The target is a helix-turn-helix transcriptional regulator from the Bacillus cereus group, possibly a single domain of the full protein.

Target sequence: MNLLDINILRLPLNKQLVIKRLLSEDSQTFVAEKLNTSQNTISLFESGKAGIPDKSYAELIRYLYSDGTGESDAK

The binder is a nanobody, numbered sequentially along its chain rather than by an antibody scheme.

Starting sequence: QVQLQESGGGLVQAGGSLRLSCAASGNVSSIFSTGWYRQAPGKERELVASIKMGGRTKYADSVKGRFTISRDNAKNTVYLQMNSLKPEDTAVYYCAAITIEAVLANPRRTDEYNYWGQGTQVTVSS

A model of the two together, with the target as the first chain:
């Protein structure tokens, strides 16, 4: 785990999603598809106006922590 | 607070090379993205290249294949290697950074860099 990951881990999950998505250059629509939910749900979650559905939680954790921005390095 | 200091500018013949350096100090762990901008007389400032904290890079079309942005995390320094220089590359080159906090405040505008260096002149003679 590098120092960047430690700084991001201090943020609430919705803010961690914003940073991870922007680092990966993924759209909210792409993340919504990964999380089996709608773009509007992702938008509300990222802005702090709503939570993430329970059904999407496991995929949120996988998106945040299982597939870092270094995926291209693994080739 | 982040402070940025450019170096490496100068006069060079067309076809030559320069390497610009941008040394960051202060709260460097908060930097989301670092970019190089340039501004020629009478023209608008334009993004040349950027590097995000995760390592992803971006280039203006006019410099692709000639310029390379890179980062040395141990030195908190971002470099712009400029090869095959042309007279139209003549400009003041600025280092700029945007922080995680600024990105979180406005996620739609990750290109609104909020810290700037003083600039370094690059002059390419024909």
């Amino acid at each position: 785990m590098n120092l960047l990951d430690i700084n991001i881990l201090r943020l609430p999950l919705n803010k961690q999603l914003v940073i991870k998505r922007l680092l990966s250059e993924d759209s909210q629509t792409f993340v919504a598809e990964k999380l089996n939910t709608s773009q509007n749900t992702i938008s509300l979650f990222e802005s702090g106006k709503a939570g993430i559905p329970d059904k999407s939680y496991a995929e949120l954790i996988r998106y945040l922590y299982s597939d870092g921005t270094g995926e291209s390095d693994a080739k | 607070q982040v402070q940025l200091q450019e170096s490496g500018g100068g006069l060079v013949q067309a076809g030559g090379s320069l390497r610009l350096s941008c040394a960051a100090s202060g709260n460097v762990s908060s930097i989301f993205s670092t970019g190089w901008y340039r501004q020629a007389p009478g023209k608008e400032r334009e993004l040349v290249a950027s590097i995000k904290m995760g390592g992803r890079t971006k280039y203006a079309d006019s410099v692709k294949g000639r310029f390379t942005i890179s980062r040395d995390n141990a030195k908190n320094t971002v470099y712009l290697q400029m090869n095959s220089l042309k007279p139209e590359d003549t400009a003041v080159y600025y280092c700029a950074a945007i922080t995680i906090e600024a990105v979180l405040a406005n996620p739609r505008r990750t290109d609104e860099y909020n810290y700037w260096g003083q600039g370094t002149q690059v002059t390419v003679s024909s």

The site is a largely hydrophobic, helical surface that includes the target's Val18, Ile19, Leu22 and Leu23, with Asn7, Leu11, Lys15 and Glu25 around them. All structures and binding outcomes here are computed, not measured. Each candidate is compared with the baseline, the best design up to that point.

## Candidate 1

K52W and G54N in CDR2, with I98L in CDR3, strengthen predicted binding. The binder's Lys52 has a salt bridge to the target's Glu25 and a hydrogen bond to the Leu22 backbone; Trp52 gives up both but still rests on Leu23. Where Gly54 only grazes Leu23, Asn54 lies against it and hydrogen-bonds to its backbone. Residue 98 has no stable contact either way. Credit cannot be divided from this comparison, and all three swaps enter the baseline.

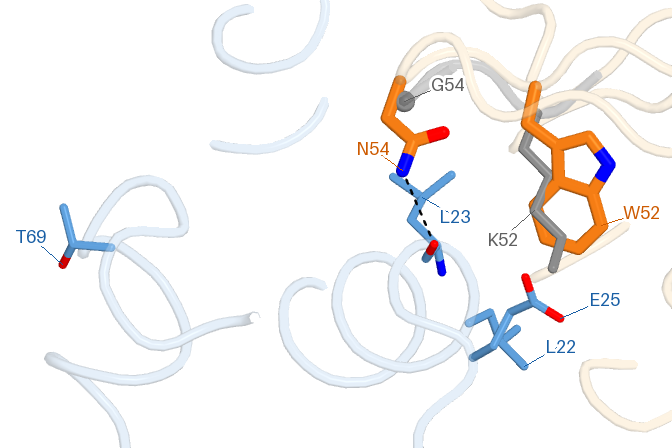
K52W and G54N near the target's Leu22, Leu23 and Glu25, with old side chains gray, new ones orange and target residues blue. These views use one predicted model apiece and draw its polar contacts as dashes; some don't hold up in repeat predictions, and the text doesn't count them.

## Candidate 2

With W52L in CDR2 and V103L and R108K in CDR3, binding drops, per model. Leu52 meets the target's Leu23 as tryptophan does, residue 103 shifts from Ile19 to Leu22, and residue 108 stays without a lasting contact. The binder's Ser29 also loses its hydrogen bonding to Asn7, and its Phe32 leaves Ile19. The binder may be seated differently, but no single swap can be blamed. The baseline stands.

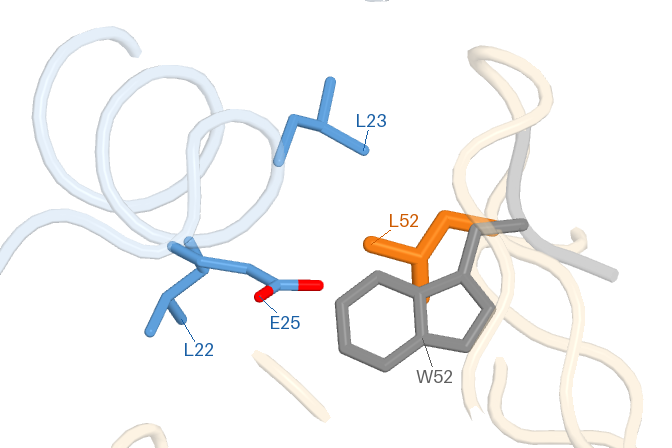
W52L beside the target's Leu22, Leu23 and Glu25.

## Candidate 3

Versus the baseline, F32L in CDR1 is predicted to bind far worse. Phe32 spans the target's Ile19 and Leu23, while leucine reaches only Ile19. The binder's Trp52, Arg56 and Val103 gain contact with Leu22, but its Ile100 loses Ile19, and its Leu104 and Pro107 lose Val18. The broad ring probably helps position the other loops, and it stays.

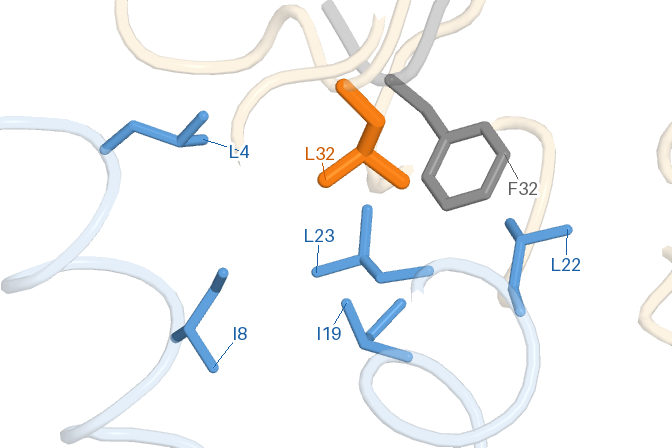
F32L among the target's Ile19, Leu22 and Leu23.

## Candidate 4

L104Y in CDR3 greatly weakens modelled binding. Leu104 nestles among the target's Leu11, Lys15, Val18 and Ile19, whereas tyrosine keeps only Leu11 and Lys15. A backbone hydrogen bond from the binder's Ser29 to Asn7 also goes. The long, flat side chain seems a poor match for this hollow, and leucine is retained.

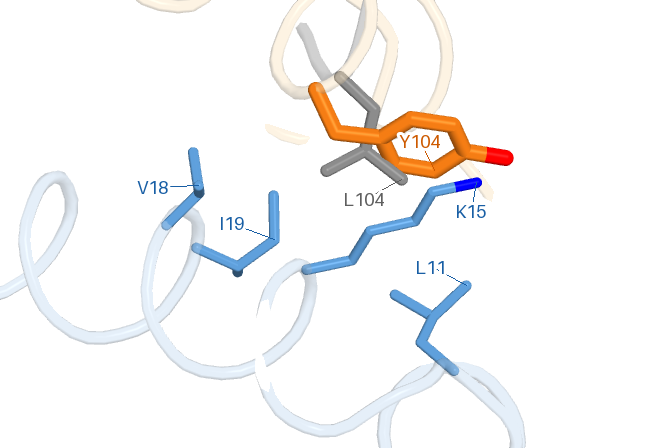
L104Y with the target's Leu11, Lys15, Val18 and Ile19.

## Candidate 5

With R56N and K58Y in CDR2 and L104E in CDR3, binding falls sharply, per model. No reliable complex emerges, so the new contacts are unknown. The swaps remove the salt bridges from Arg56 and Lys58 to the target's Glu25 and put a charge where Leu104 makes nonpolar contacts. Either change could be costly, and none of the swaps is kept.

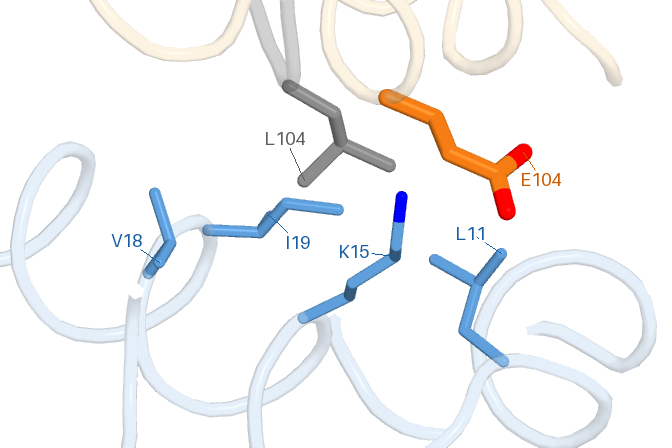
L104E with the target's Leu11, Lys15, Val18 and Ile19.

## Candidate 6

Versus the baseline, T110I in CDR3 is expected to bind better. Both side chains lie against the target's Leu22, but isoleucine replaces a hydroxyl with more hydrocarbon, which plausibly suits a leucine neighbour. The binder's Trp52 also gains contact with Glu25. T110I joins the baseline.

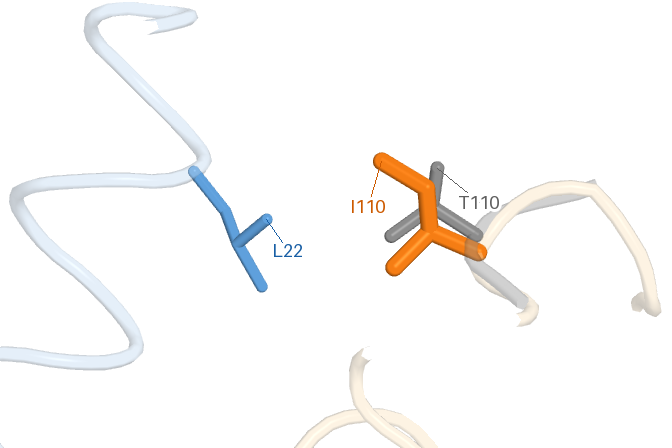
T110I next to the target's Leu22.

## Candidate 7

G55R in CDR2 leaves predicted binding about unchanged. Gly55 just brushes the target's Leu4, and arginine finds no consistent partner. It likely points into solvent, and the baseline keeps glycine.

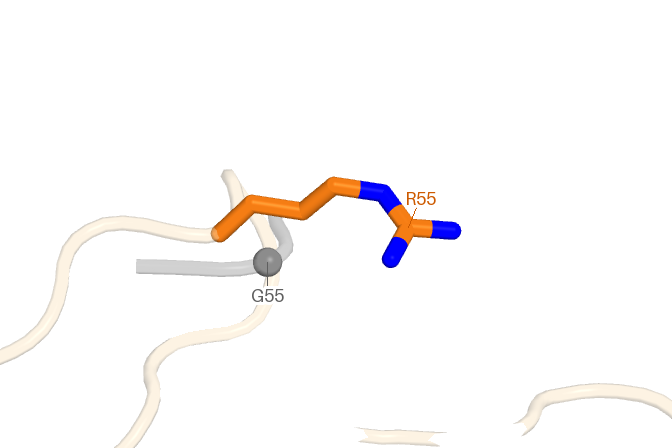
G55R, with no target residue close enough to be drawn.

## Candidate 8

With S30E in CDR1, R56Y in CDR2 and L104P in CDR3, binding drops steeply, per model. The binder cannot be placed with confidence. Ser30 has no stable contact to lose, but tyrosine cannot replace Arg56's salt bridge to the target's Glu25, and proline is shorter and stiffer than Leu104. Their separate costs are unknown, and the baseline holds.

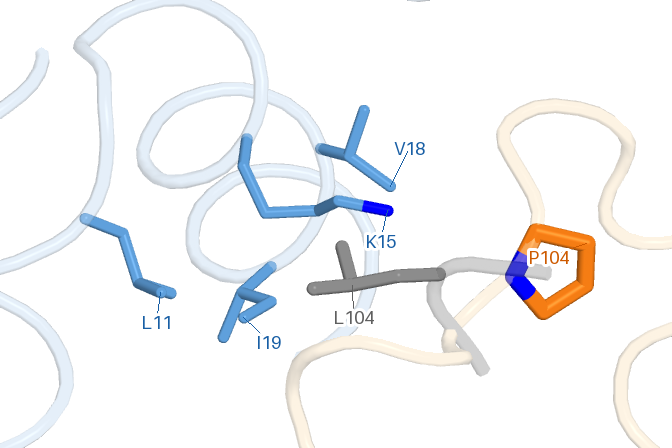
L104P with the target's Leu11, Lys15, Val18 and Ile19.

## Candidate 9

Versus the baseline, F32Y in CDR1 with V103Y and I110T in CDR3 is computed to bind far worse. Its binding geometry is unresolved. In the baseline, Phe32 covers the target's Ile19, Leu22 and Leu23, Val103 meets Ile19, and Ile110 meets Leu22. Each swap brings a hydroxyl to this greasy surface, and Tyr103 may also crowd it. All are set aside.

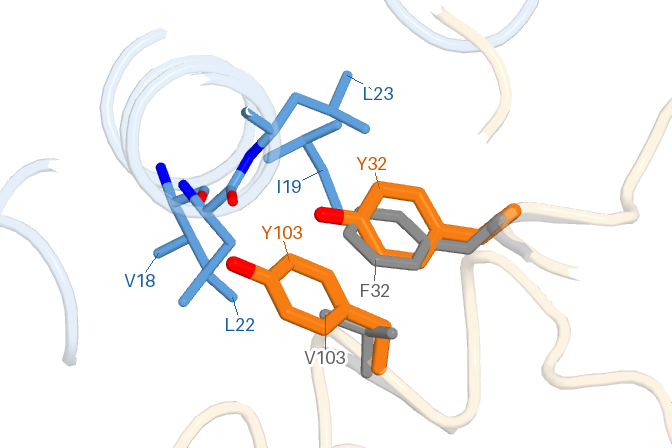
F32Y and V103Y laid onto the baseline's pose, near the target's Val18, Ile19, Leu22 and Leu23.

## Candidate 10

L104Y, now in a CDR3 that carries Ile110, greatly weakens predicted binding. Tyrosine again touches the target's Leu11 and Lys15 but loses Val18 and Ile19. Nothing is lost elsewhere this time, which points to the local fit as the problem. Leu104 stays.

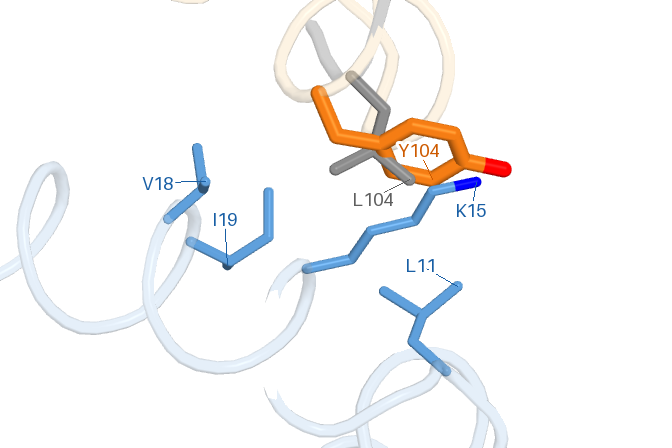
L104Y with the target's Leu11, Lys15, Val18 and Ile19.

## Candidate 11

With M53I in CDR2, binding declines, per model. Met53 reaches the target's Leu4, Ile8 and Leu23, while isoleucine misses Ile8. The longer, unbranched methionine probably extends where isoleucine cannot, and it remains in the baseline.

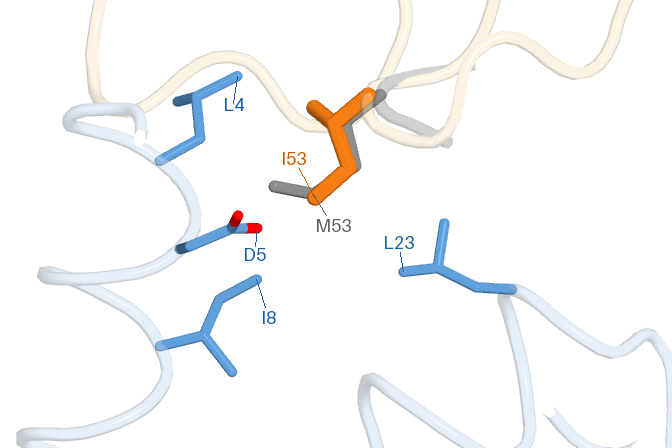
M53I among the target's Leu4, Ile8 and Leu23.

## Candidate 12

Versus the baseline, S29P and F32M in CDR1 with L104Y in CDR3 are predicted to bind far worse. No dependable complex forms in the model. Proline lacks the hydroxyl Ser29 offers the target's Asn7, and methionine lacks Phe32's ring. Since L104Y is very costly alone, this says little about the other swaps. None is adopted.

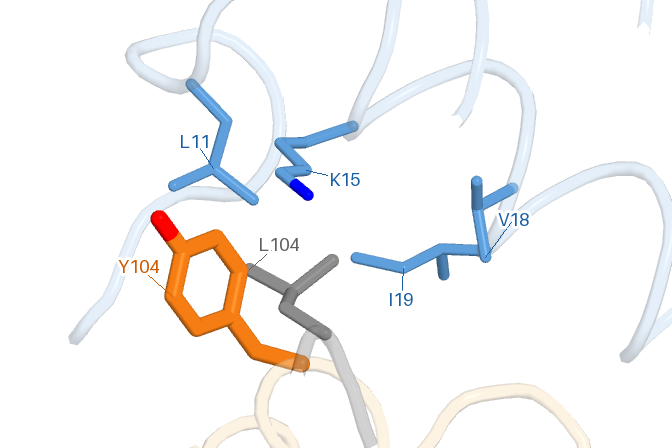
L104Y with the target's Leu11, Lys15, Val18 and Ile19.

## Candidate 13

L104M in CDR3 greatly weakens computed binding. Like tyrosine, methionine keeps the target's Leu11 and Lys15 and loses Val18 and Ile19. Being hydrophobic and similar in size is apparently not enough: leucine's forked tip may be what reaches both sides of the hollow. The baseline is unchanged.

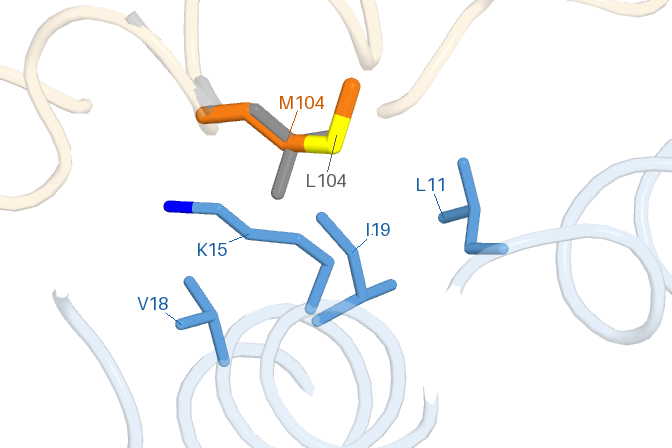
L104M with the target's Leu11, Lys15, Val18 and Ile19.

## Candidate 14

With S29V in CDR1, binding holds roughly steady, per model. Serine's hydrogen bond to the target's Asn7 gives way to glancing contact with Leu4 and Asn7. That bond seems to add little, perhaps because water can replace it. The baseline keeps serine.

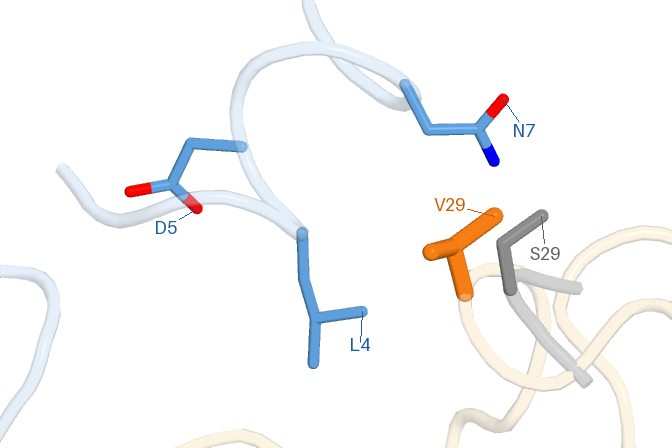
S29V near the target's Leu4, Asp5 and Asn7.

## Candidate 15

Versus the baseline, I100P in CDR3 is expected to bind far worse. Ile100 rests on the target's Ile19, and the proline variant has no trustworthy placement. Proline may both shorten that hydrophobic reach and distort the loop carrying Leu104. Isoleucine stays.

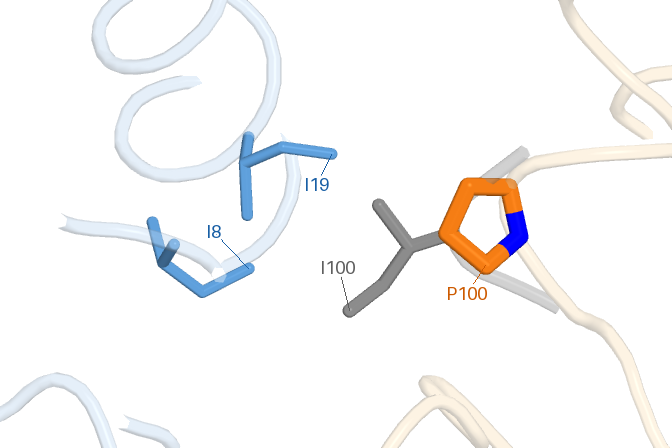
I100P laid onto the baseline's pose, near the target's Ile8 and Ile19.

## Candidate 16

N54G in CDR2 weakens predicted binding. Returning to glycine removes the hydrogen bond to the backbone of the target's Leu23 and leaves only a faint touch. This isolates one swap from candidate 1 and shows that Asn54 contributes in the model, so it is kept.

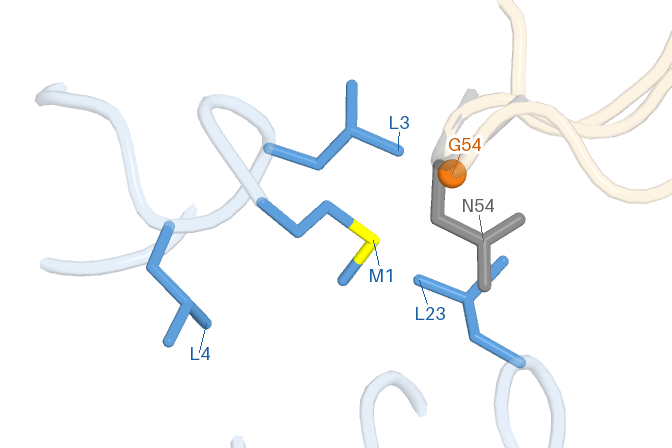
N54G near the target's Leu3, Leu4 and Leu23.

## Candidate 17

With I110Y in CDR3, binding drops, per model. Tyrosine meets the target's Leu22 just as isoleucine does, so the contacts do not explain the loss. Since threonine also trails isoleucine, a compact, fully nonpolar side chain may fit best. Ile110 remains.

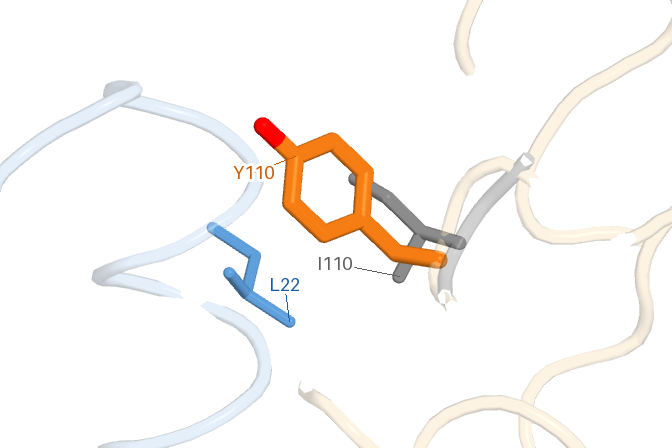
I110Y next to the target's Leu22.

## Candidate 18

Versus the baseline, F32H in CDR1, R56S in CDR2 and P107L in CDR3 are predicted to bind far worse. The model settles on no convincing complex. Histidine is more polar than Phe32, serine cannot form Arg56's salt bridge to the target's Glu25, and leucine may loosen the loop where Pro107 meets Val18. The effects cannot be separated, and the baseline stands.

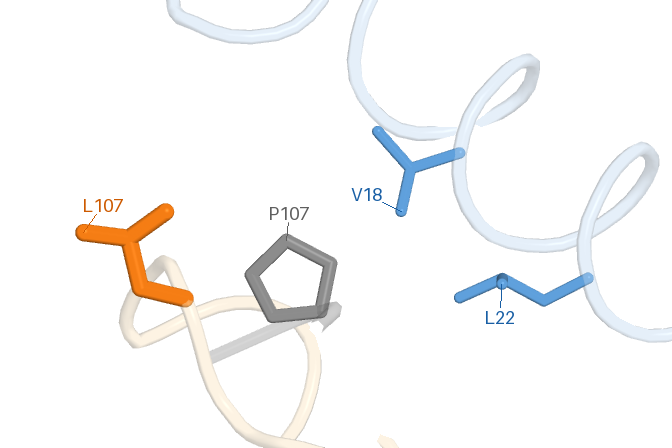
P107L laid onto the baseline's pose, near the target's Val18 and Leu22.

## What the predictions favor

The best design is candidate 6, which carries K52W, G54N, I98L and T110I. It has a confidently modelled interface and is predicted to bind far better than the start.

Final sequence: QVQLQESGGGLVQAGGSLRLSCAASGNVSSIFSTGWYRQAPGKERELVASIWMNGRTKYADSVKGRFTISRDNAKNTVYLQMNSLKPEDTAVYYCAALTIEAVLANPRRIDEYNYWGQGTQVTVSS

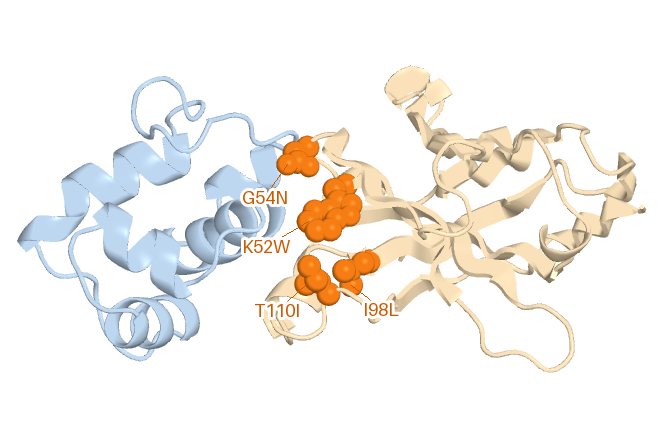
The final complex, with the target pale blue, the binder pale orange and side chains that differ from the start as orange spheres.

The predictions favor closely fitted hydrophobic side chains over the target's Val18, Ile19, Leu22 and Leu23. On the binder, that means leucine at 104, phenylalanine at 32 and isoleucine at 100, where every replacement tried alone carries a large predicted cost. Methionine is preferred at 53, where it reaches the target's Ile8, and isoleucine at 110, against Leu22.

Among polar contacts, the binder's Asn54 is favored for its hydrogen bond to the Leu23 backbone. Its Arg56 and Lys58 pair with the target's Glu25, but these, like Trp52, Val103 and Pro107, change only alongside other residues, so their individual worth is uncertain. Binder positions 29 and 55 accept the single swaps tried without gain.

The predictions argue against tyrosine or methionine at 104, leucine at 32, proline at 100 and tyrosine at 110. Even a conservative hydrophobic swap can be costly on this surface, where shape appears to matter as much as chemistry.